Minibinder variants against the Lachnospiraceae sporulation initiation factor Spo0A C-terminal domain-containing protein

Target sequence: METEIYFLLHSLGIGAKYRGFRYLAYGIALCMEDEDYLLRVSKTLYPKIAQTFQVSSSCVERDIRTAISVCWTRGNRDLLFSLSVHPVLTKPTNSEFFDILSSYIKYYRAFPACRQEA

Starting binder sequence: MPKFLERGGKLNKKEVKEEAADSEKRFIDSVAFIATTYAMSVWGIVQVFLKTGNKKKALRDLEESKAFHGEKLKKAKDNYALNLKLIVEEA

All structures and binding effects here are computed predictions, and experiments might show something different.

1. Q: Binder F33, on helix 2, nestles among target F7, L8, S11, L79, L83 and Y104. What does the mutation F33M do? A: It is predicted to impair binding, so the starting design remains the incumbent, the best so far. The variant has no reliably modelled pose. A flexible methionine probably fills this largely hydrophobic pocket less well than a broad, rigid ring.

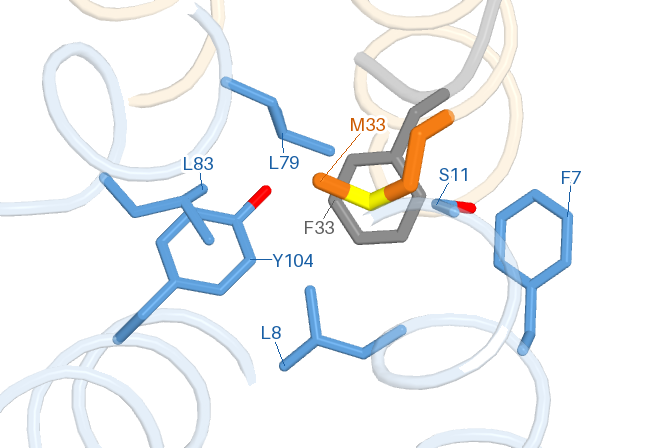
F33M, with the old side chain in gray, the new one in orange, and target F7, L8, S11, L79, L83 and Y104 in blue. Each close-up shows one of several predicted models, with close polar atoms joined by dashes; the discussion ignores those that don't recur across predictions.

2. Q: On binder helix 2, R26 contacts target N76 and forms a salt bridge with target D78. On helix 3, E64 touches target F111, while K75 meets target S82 and the S84 backbone. How does R26E+E64D+K75A fare? A: It ranks lower and is dropped. Its placement is uncertain, and this step alone cannot divide the blame among the mutations.

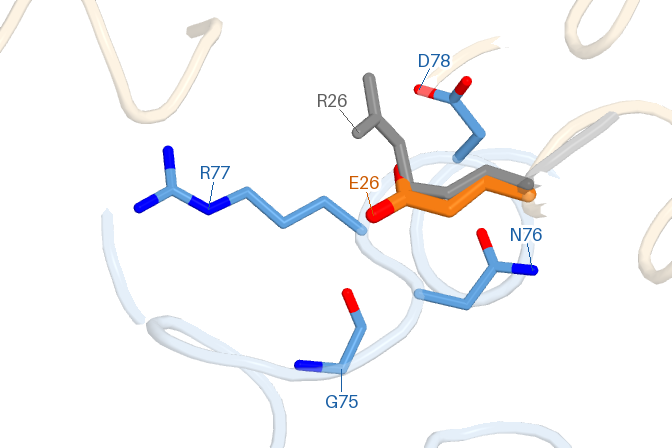
R26E beside target G75, N76, R77 and D78.

3. Q: Binder I45, on helix 2, rests against target P112. What follows from I45V? A: The ranking is essentially unchanged, and the incumbent stays. Valine, one carbon shorter, keeps no consistent contact with the target, which suggests that this contact contributes little in the starting design.

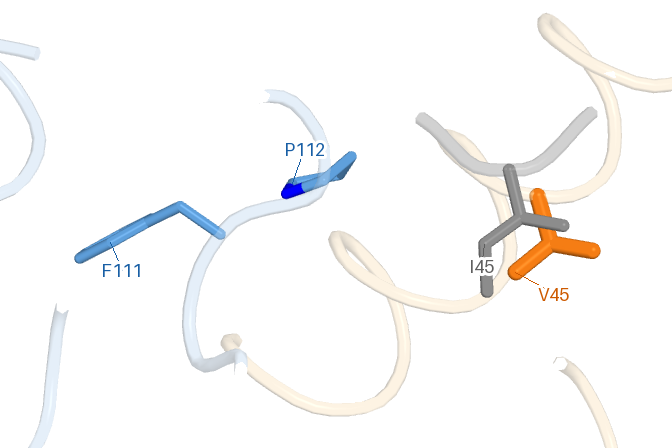
I45V near target F111 and P112.

4. Q: Binder K75 lies against target S82 and hydrogen-bonds to the backbone of target S84. What is the effect of K75R? A: Predicted binding is about the same, so lysine stays. Arginine preserves these contacts and adds a hydrogen bond to the backbone of target F81. Either long, positive side chain seems able to serve here, and the extra bond brings no evident gain.

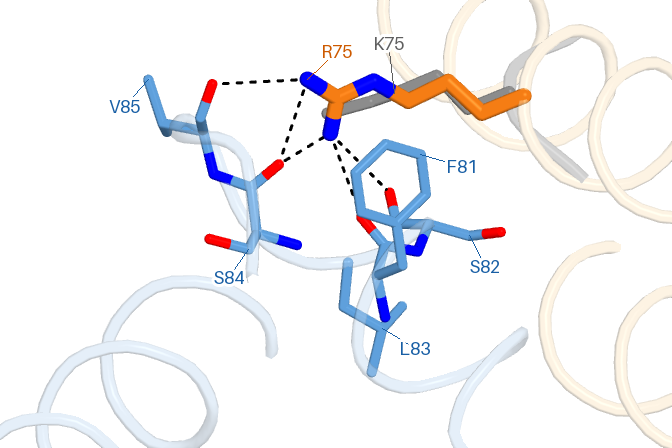
K75R alongside target F81, S82, L83, S84 and V85.

5. Q: Binder E64 leans on target F111. What happens with E64D alone? A: The variant ranks about level with the incumbent and is not adopted. Aspartate still touches target F111 and carries the same charge, so the shortening probably changes little.

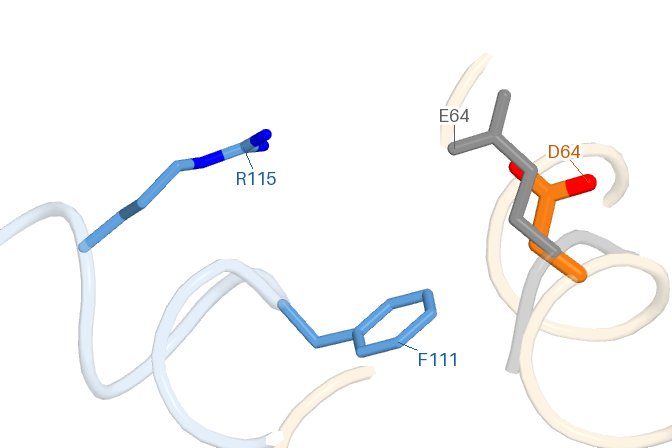
E64D with target F111 and R115.

6. Q: Binder F33 occupies the pocket lined by target F7, L8, L79 and their neighbours. How does F33S compare? A: It ranks far lower and is discarded. No dependable bound arrangement emerges. A small, polar serine would likely leave the pocket mostly empty and give up the burial of its nonpolar walls.

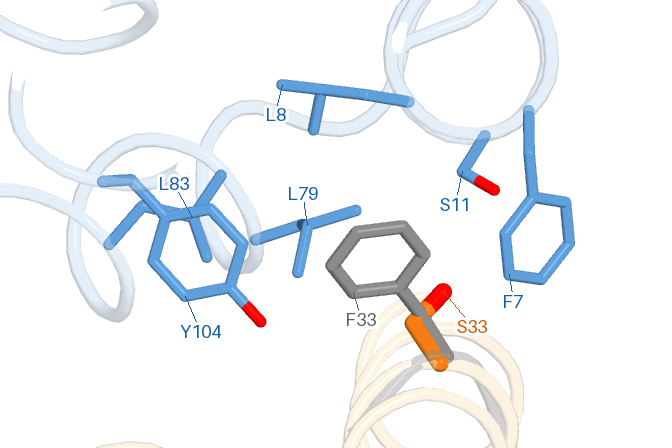
F33S laid onto the incumbent's pose, among target F7, L8, S11, L79, L83 and Y104.

7. Q: Binder F68, on helix 3, sits against target Y104, Y107 and F111. What does F68H do? A: The mutation is predicted to impair binding, and phenylalanine stays. The pose is too uncertain to assign new contacts. Histidine keeps a ring, but a smaller, more polar one that presumably suits this aromatic cluster less well.

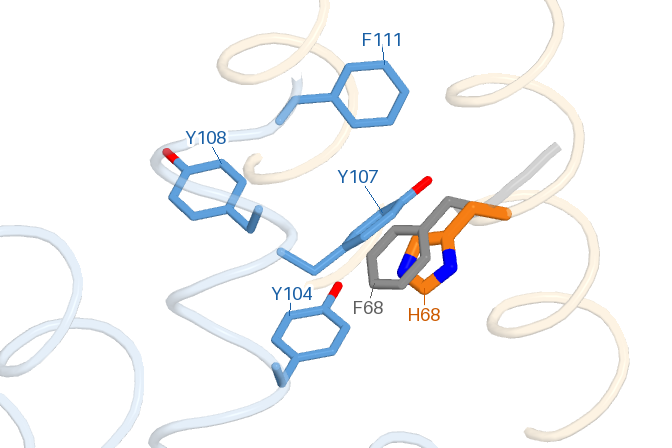
F68H among target Y104, Y107, Y108 and F111.

8. Q: Binder R26 pairs with target D78, and it both touches target N76 and hydrogen-bonds to it through its own backbone. What comes of R26E alone? A: It ranks lower, leaving the incumbent in place. No trustworthy pose is found. The reversed charge plausibly turns attraction to target D78 into repulsion, which could also account for step 2.

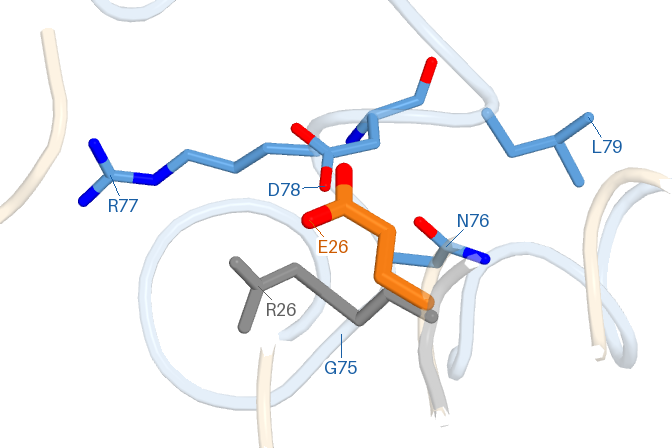
R26E overlaid on the incumbent's pose, near target N76, R77 and D78.

9. Q: Binder R26 pairs with target D78, and binder F33 fills the pocket. T37, also on binder helix 2, touches target F7 and Y108 and hydrogen-bonds to target Y104. How does R26K+F33G+T37I fare? A: The set is predicted to impair binding and is not kept. Its contacts cannot be read with confidence. Loss of the F33 ring is a likely cause, given steps 1 and 6, but no mutation is isolated.

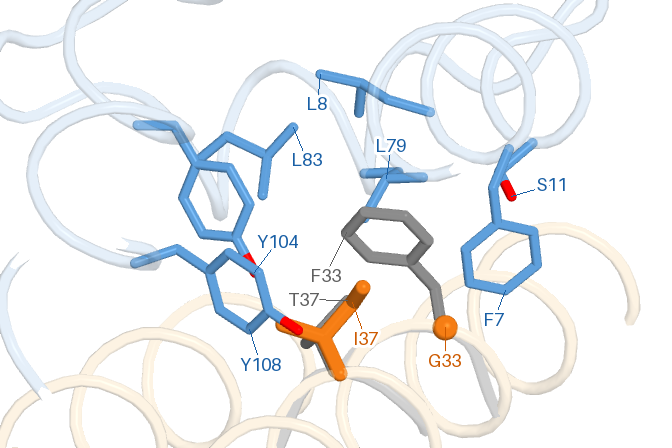
F33G+T37I laid onto the incumbent's pose, with target F7, L8, S11, L79, L83, Y104 and Y108.

10. Q: Binder S41, on helix 2, only grazes target Y108 and F111. What does S41N do? A: It is predicted to improve binding, and this variant becomes the incumbent. Asparagine settles against target F111, while binder E64 loses its contact with that ring. The longer side chain probably spans a gap that serine leaves open.

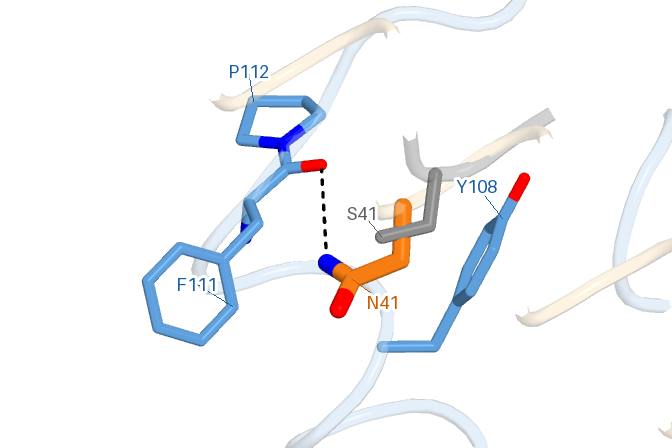
S41N near target Y108, F111 and P112.

11. Q: In the new incumbent, binder R26 lies against target N76 and D78 and keeps its salt bridge. What is the effect of R26L? A: The design ranks lower, so arginine stays. Leucine holds the contacts with target N76 but loses D78. Elsewhere, binder F33 parts from target L83, and binder M40 from target Y108. Since a neutral and an acidic replacement both fall short, the positive charge probably matters.

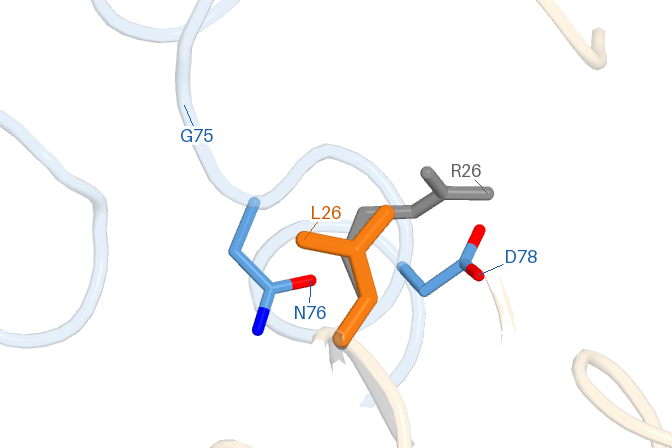
R26L beside target G75, N76 and D78.

12. Q: Binder E64 now hydrogen-bonds through its backbone to target Y107. What follows from E64G? A: The variant ranks far higher and takes over as incumbent, carrying S41N+E64G. Glycine merely brushes target F111, and the gains lie on binder helix 2. There M40 makes a backbone-to-backbone hydrogen bond with target C114, W43 touches the same residue, and N41 bonds to the backbone of target P112. Binder M40 and N41 give up target Y108 and F111, respectively. Removing the side chain, where aspartate only shortened it, may let the target's C-terminal loop settle against the binder.

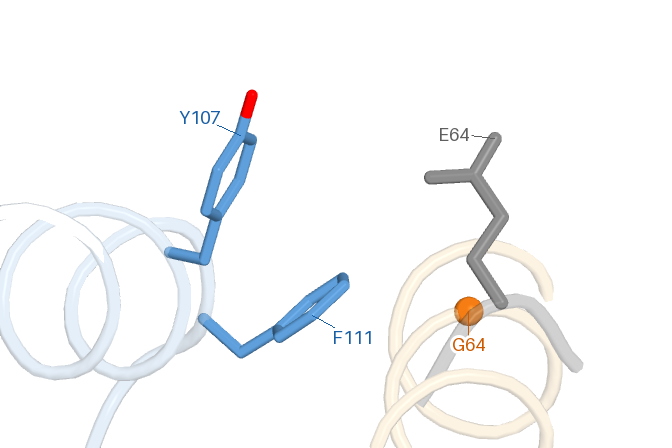
E64G with target Y107 and F111.

13. Q: Binder F33 still contacts target F7, L8, S11, L79, L83 and Y104. How does F33D fare? A: It is predicted to impair binding severely and is rejected. The complex has no convincing pose. Burying a short, charged side chain among nonpolar residues is likely costly, on top of losing the ring.

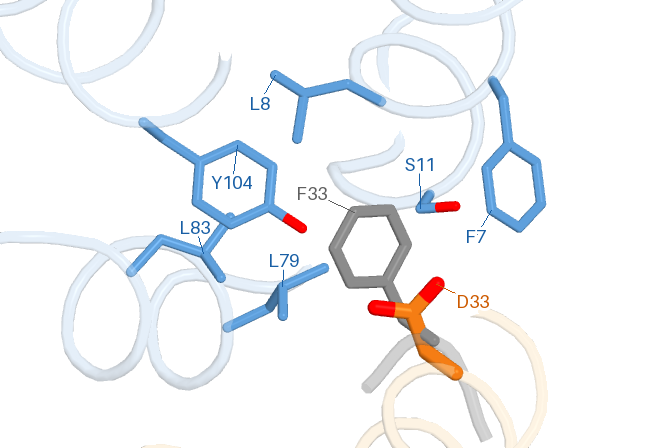
F33D superimposed on the incumbent's pose, among target F7, L8, S11, L79, L83 and Y104.

14. Q: On binder helix 2, S30 hydrogen-bonds to target N76 and touches target L79. On helix 3, F68 meets target Y104, Y107 and Y108, and A76 skims target S82. What does S30Q+F68L+A76E do? A: It ranks far lower, and the incumbent stands. With no reliable pose, the cause stays open. Crowding at position 30, a lost aromatic ring and an added negative charge could each contribute.

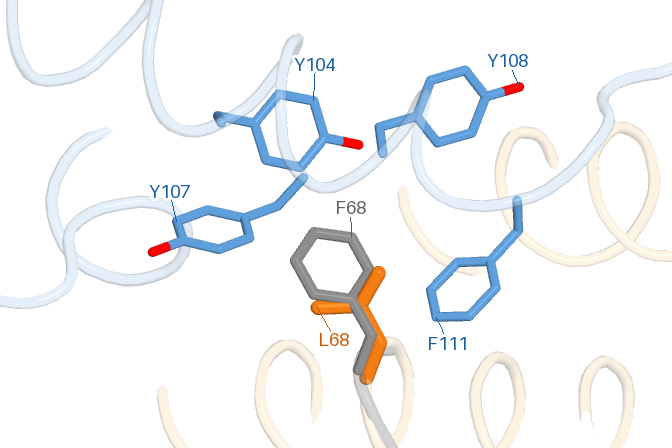
F68L laid onto the incumbent's pose, with target Y104, Y107, Y108 and F111.

15. Q: Binder I45 touches target P112, and binder A76 just reaches target S82. N79, on binder helix 3, hydrogen-bonds to target D78 and rests on target F81. What comes of I45A+A76L+N79D? A: The combination is predicted to impair binding greatly and is set aside. Binder L76 and K72 gain contacts with target S82, but binder A45 hardly reaches target P112, and binder D79 sits close to the like-charged target D78. Binder R26, F33 and F68 also lose some packing. Repulsion between the aspartates is a plausible cause, though it is not tested alone.

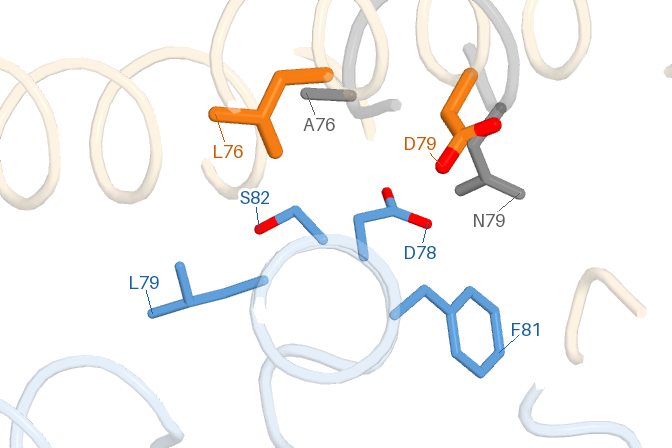
A76L+N79D near target D78, L79, F81 and S82.

16. Q: Binder E6, on helix 1, forms a salt bridge with target R77. Binder D29, on helix 2, grazes target N76, and binder S65, on helix 3, touches target F111. How does E6Q+D29E+S65M compare? A: It ranks far lower and is not carried forward. Binder Q6 has no lasting target contact, while E29 and M65 keep their predecessors' partners. The contacts gained in step 12 with target P112 and C114 vanish. The lost salt bridge may be responsible, or methionine's bulk may displace the target loop.

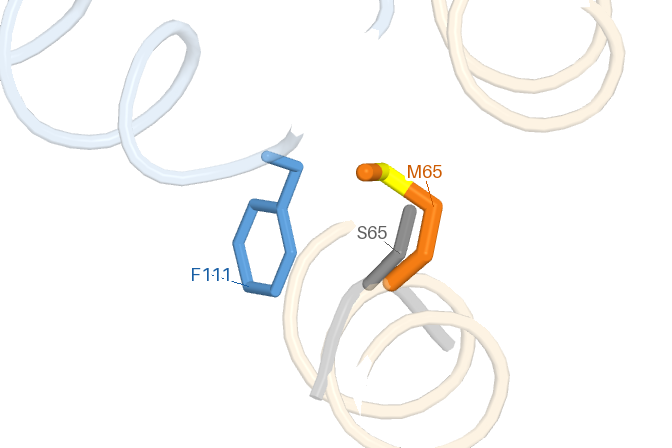
S65M against target F111.

17. Q: Binder F33 remains in its pocket between target F7, L79, Y104 and their neighbours. What does F33M do with S41N+E64G present? A: It is predicted to impair binding sharply, so the incumbent holds. As in step 1, the pose is unresolved. The added loop contacts apparently cannot make up for a poorer fit in the pocket.

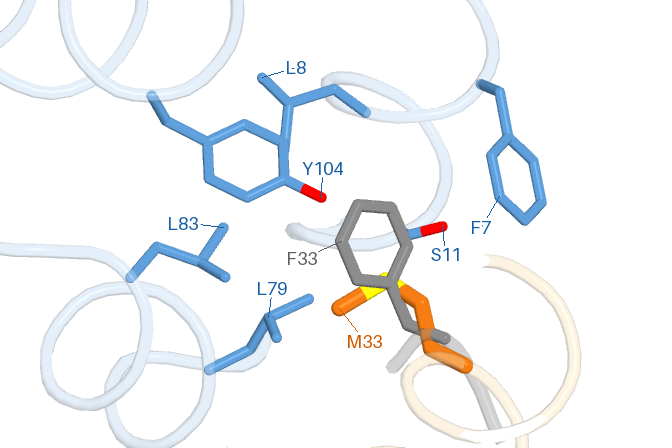
F33M overlaid on the incumbent's pose, among target F7, L8, S11, L79, L83 and Y104.

18. Q: Binder K75 still touches target S82 and bonds to the backbone of target S84. What is the effect of K75T? A: The variant ranks far lower, and lysine is retained. Threonine contacts target F81 and S82 but misses S84. Binder I45 and K72 gain contacts, yet binder F33 loses target L83, and the hydrogen bonds to target P112 and C114 disappear. Since arginine is tolerated in step 4, this position probably needs a long, positive hydrogen-bond donor to keep the binder seated.

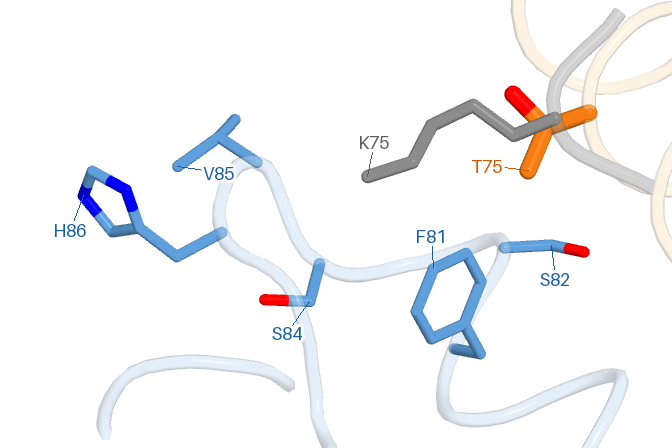
K75T alongside target F81, S82, S84, V85 and H86.

19. Q: Binder K3, on helix 1, hydrogen-bonds to the backbone of target T73. Binder T37 touches target F7 and Y108, and binder E90, on helix 3, has no persistent target contact. How does K3L+T37M+E90A fare? A: It ranks higher and becomes the incumbent. Binder L3 lies against target T73 and R77. Binder M37 spreads across target E4, F7, Y104 and Y108, its backbone hydrogen-bonding to Y108, while binder A90 stays out of contact. Binder D61 also gains target P112, and binder F68 gains target F111. Broader nonpolar packing is a likely reason, but no single mutation can take the credit.

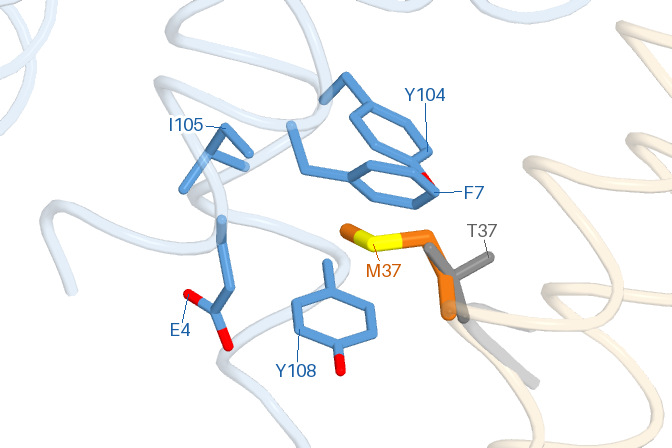
T37M among target E4, F7, Y104, I105 and Y108.

The best design overall carries K3L+T37M+S41N+E64G+E90A. It ranks far higher than the start, and its interface is predicted with confidence.

Final binder sequence: MPLFLERGGKLNKKEVKEEAADSEKRFIDSVAFIATMYAMNVWGIVQVFLKTGNKKKALRDLEGSKAFHGEKLKKAKDNYALNLKLIVEAA

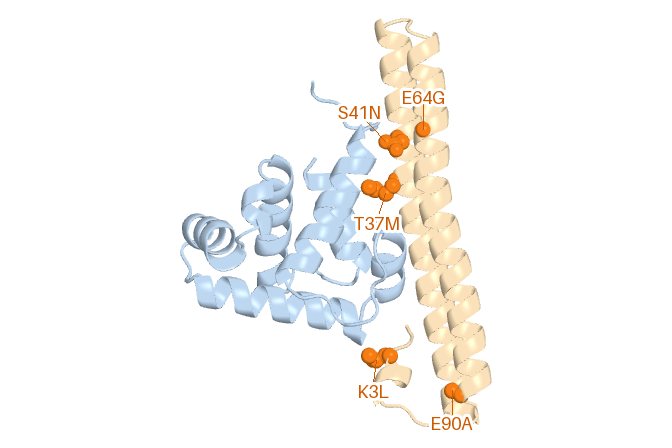
The whole final complex, with the target in pale blue, the binder in pale orange and the side chains that differ from the start as orange spheres.

What does this target want from a binder? The predictions favor a hydrophobic centre built on binder F33, in the pocket formed by target F7, L8, S11, L79, L83 and Y104. Methionine, serine and aspartate each rank lower there. Binder F68 supplies another ring against the target's aromatic cluster, where histidine is a poorer substitute.

Around that centre, the predictions favor long, positive side chains: arginine at binder position 26 to pair with target D78, and lysine or arginine at binder position 75 to reach the backbone of target S84. Near the target's loop from F111 to C114, they favor asparagine at binder position 41 and glycine at 64, which seems to leave the loop room. Leucine at binder position 3 and methionine at 37 extend the packing, though they are supported only as a set with E90A.

The predictions argue against small or polar residues at binder position 33, loss of the positive charge at 26 and a short side chain at 75. With less certainty, because the evidence comes from combined mutations, they also discourage an acid at binder position 79, added bulk at 65 and breaking the salt bridge between binder E6 and target R77.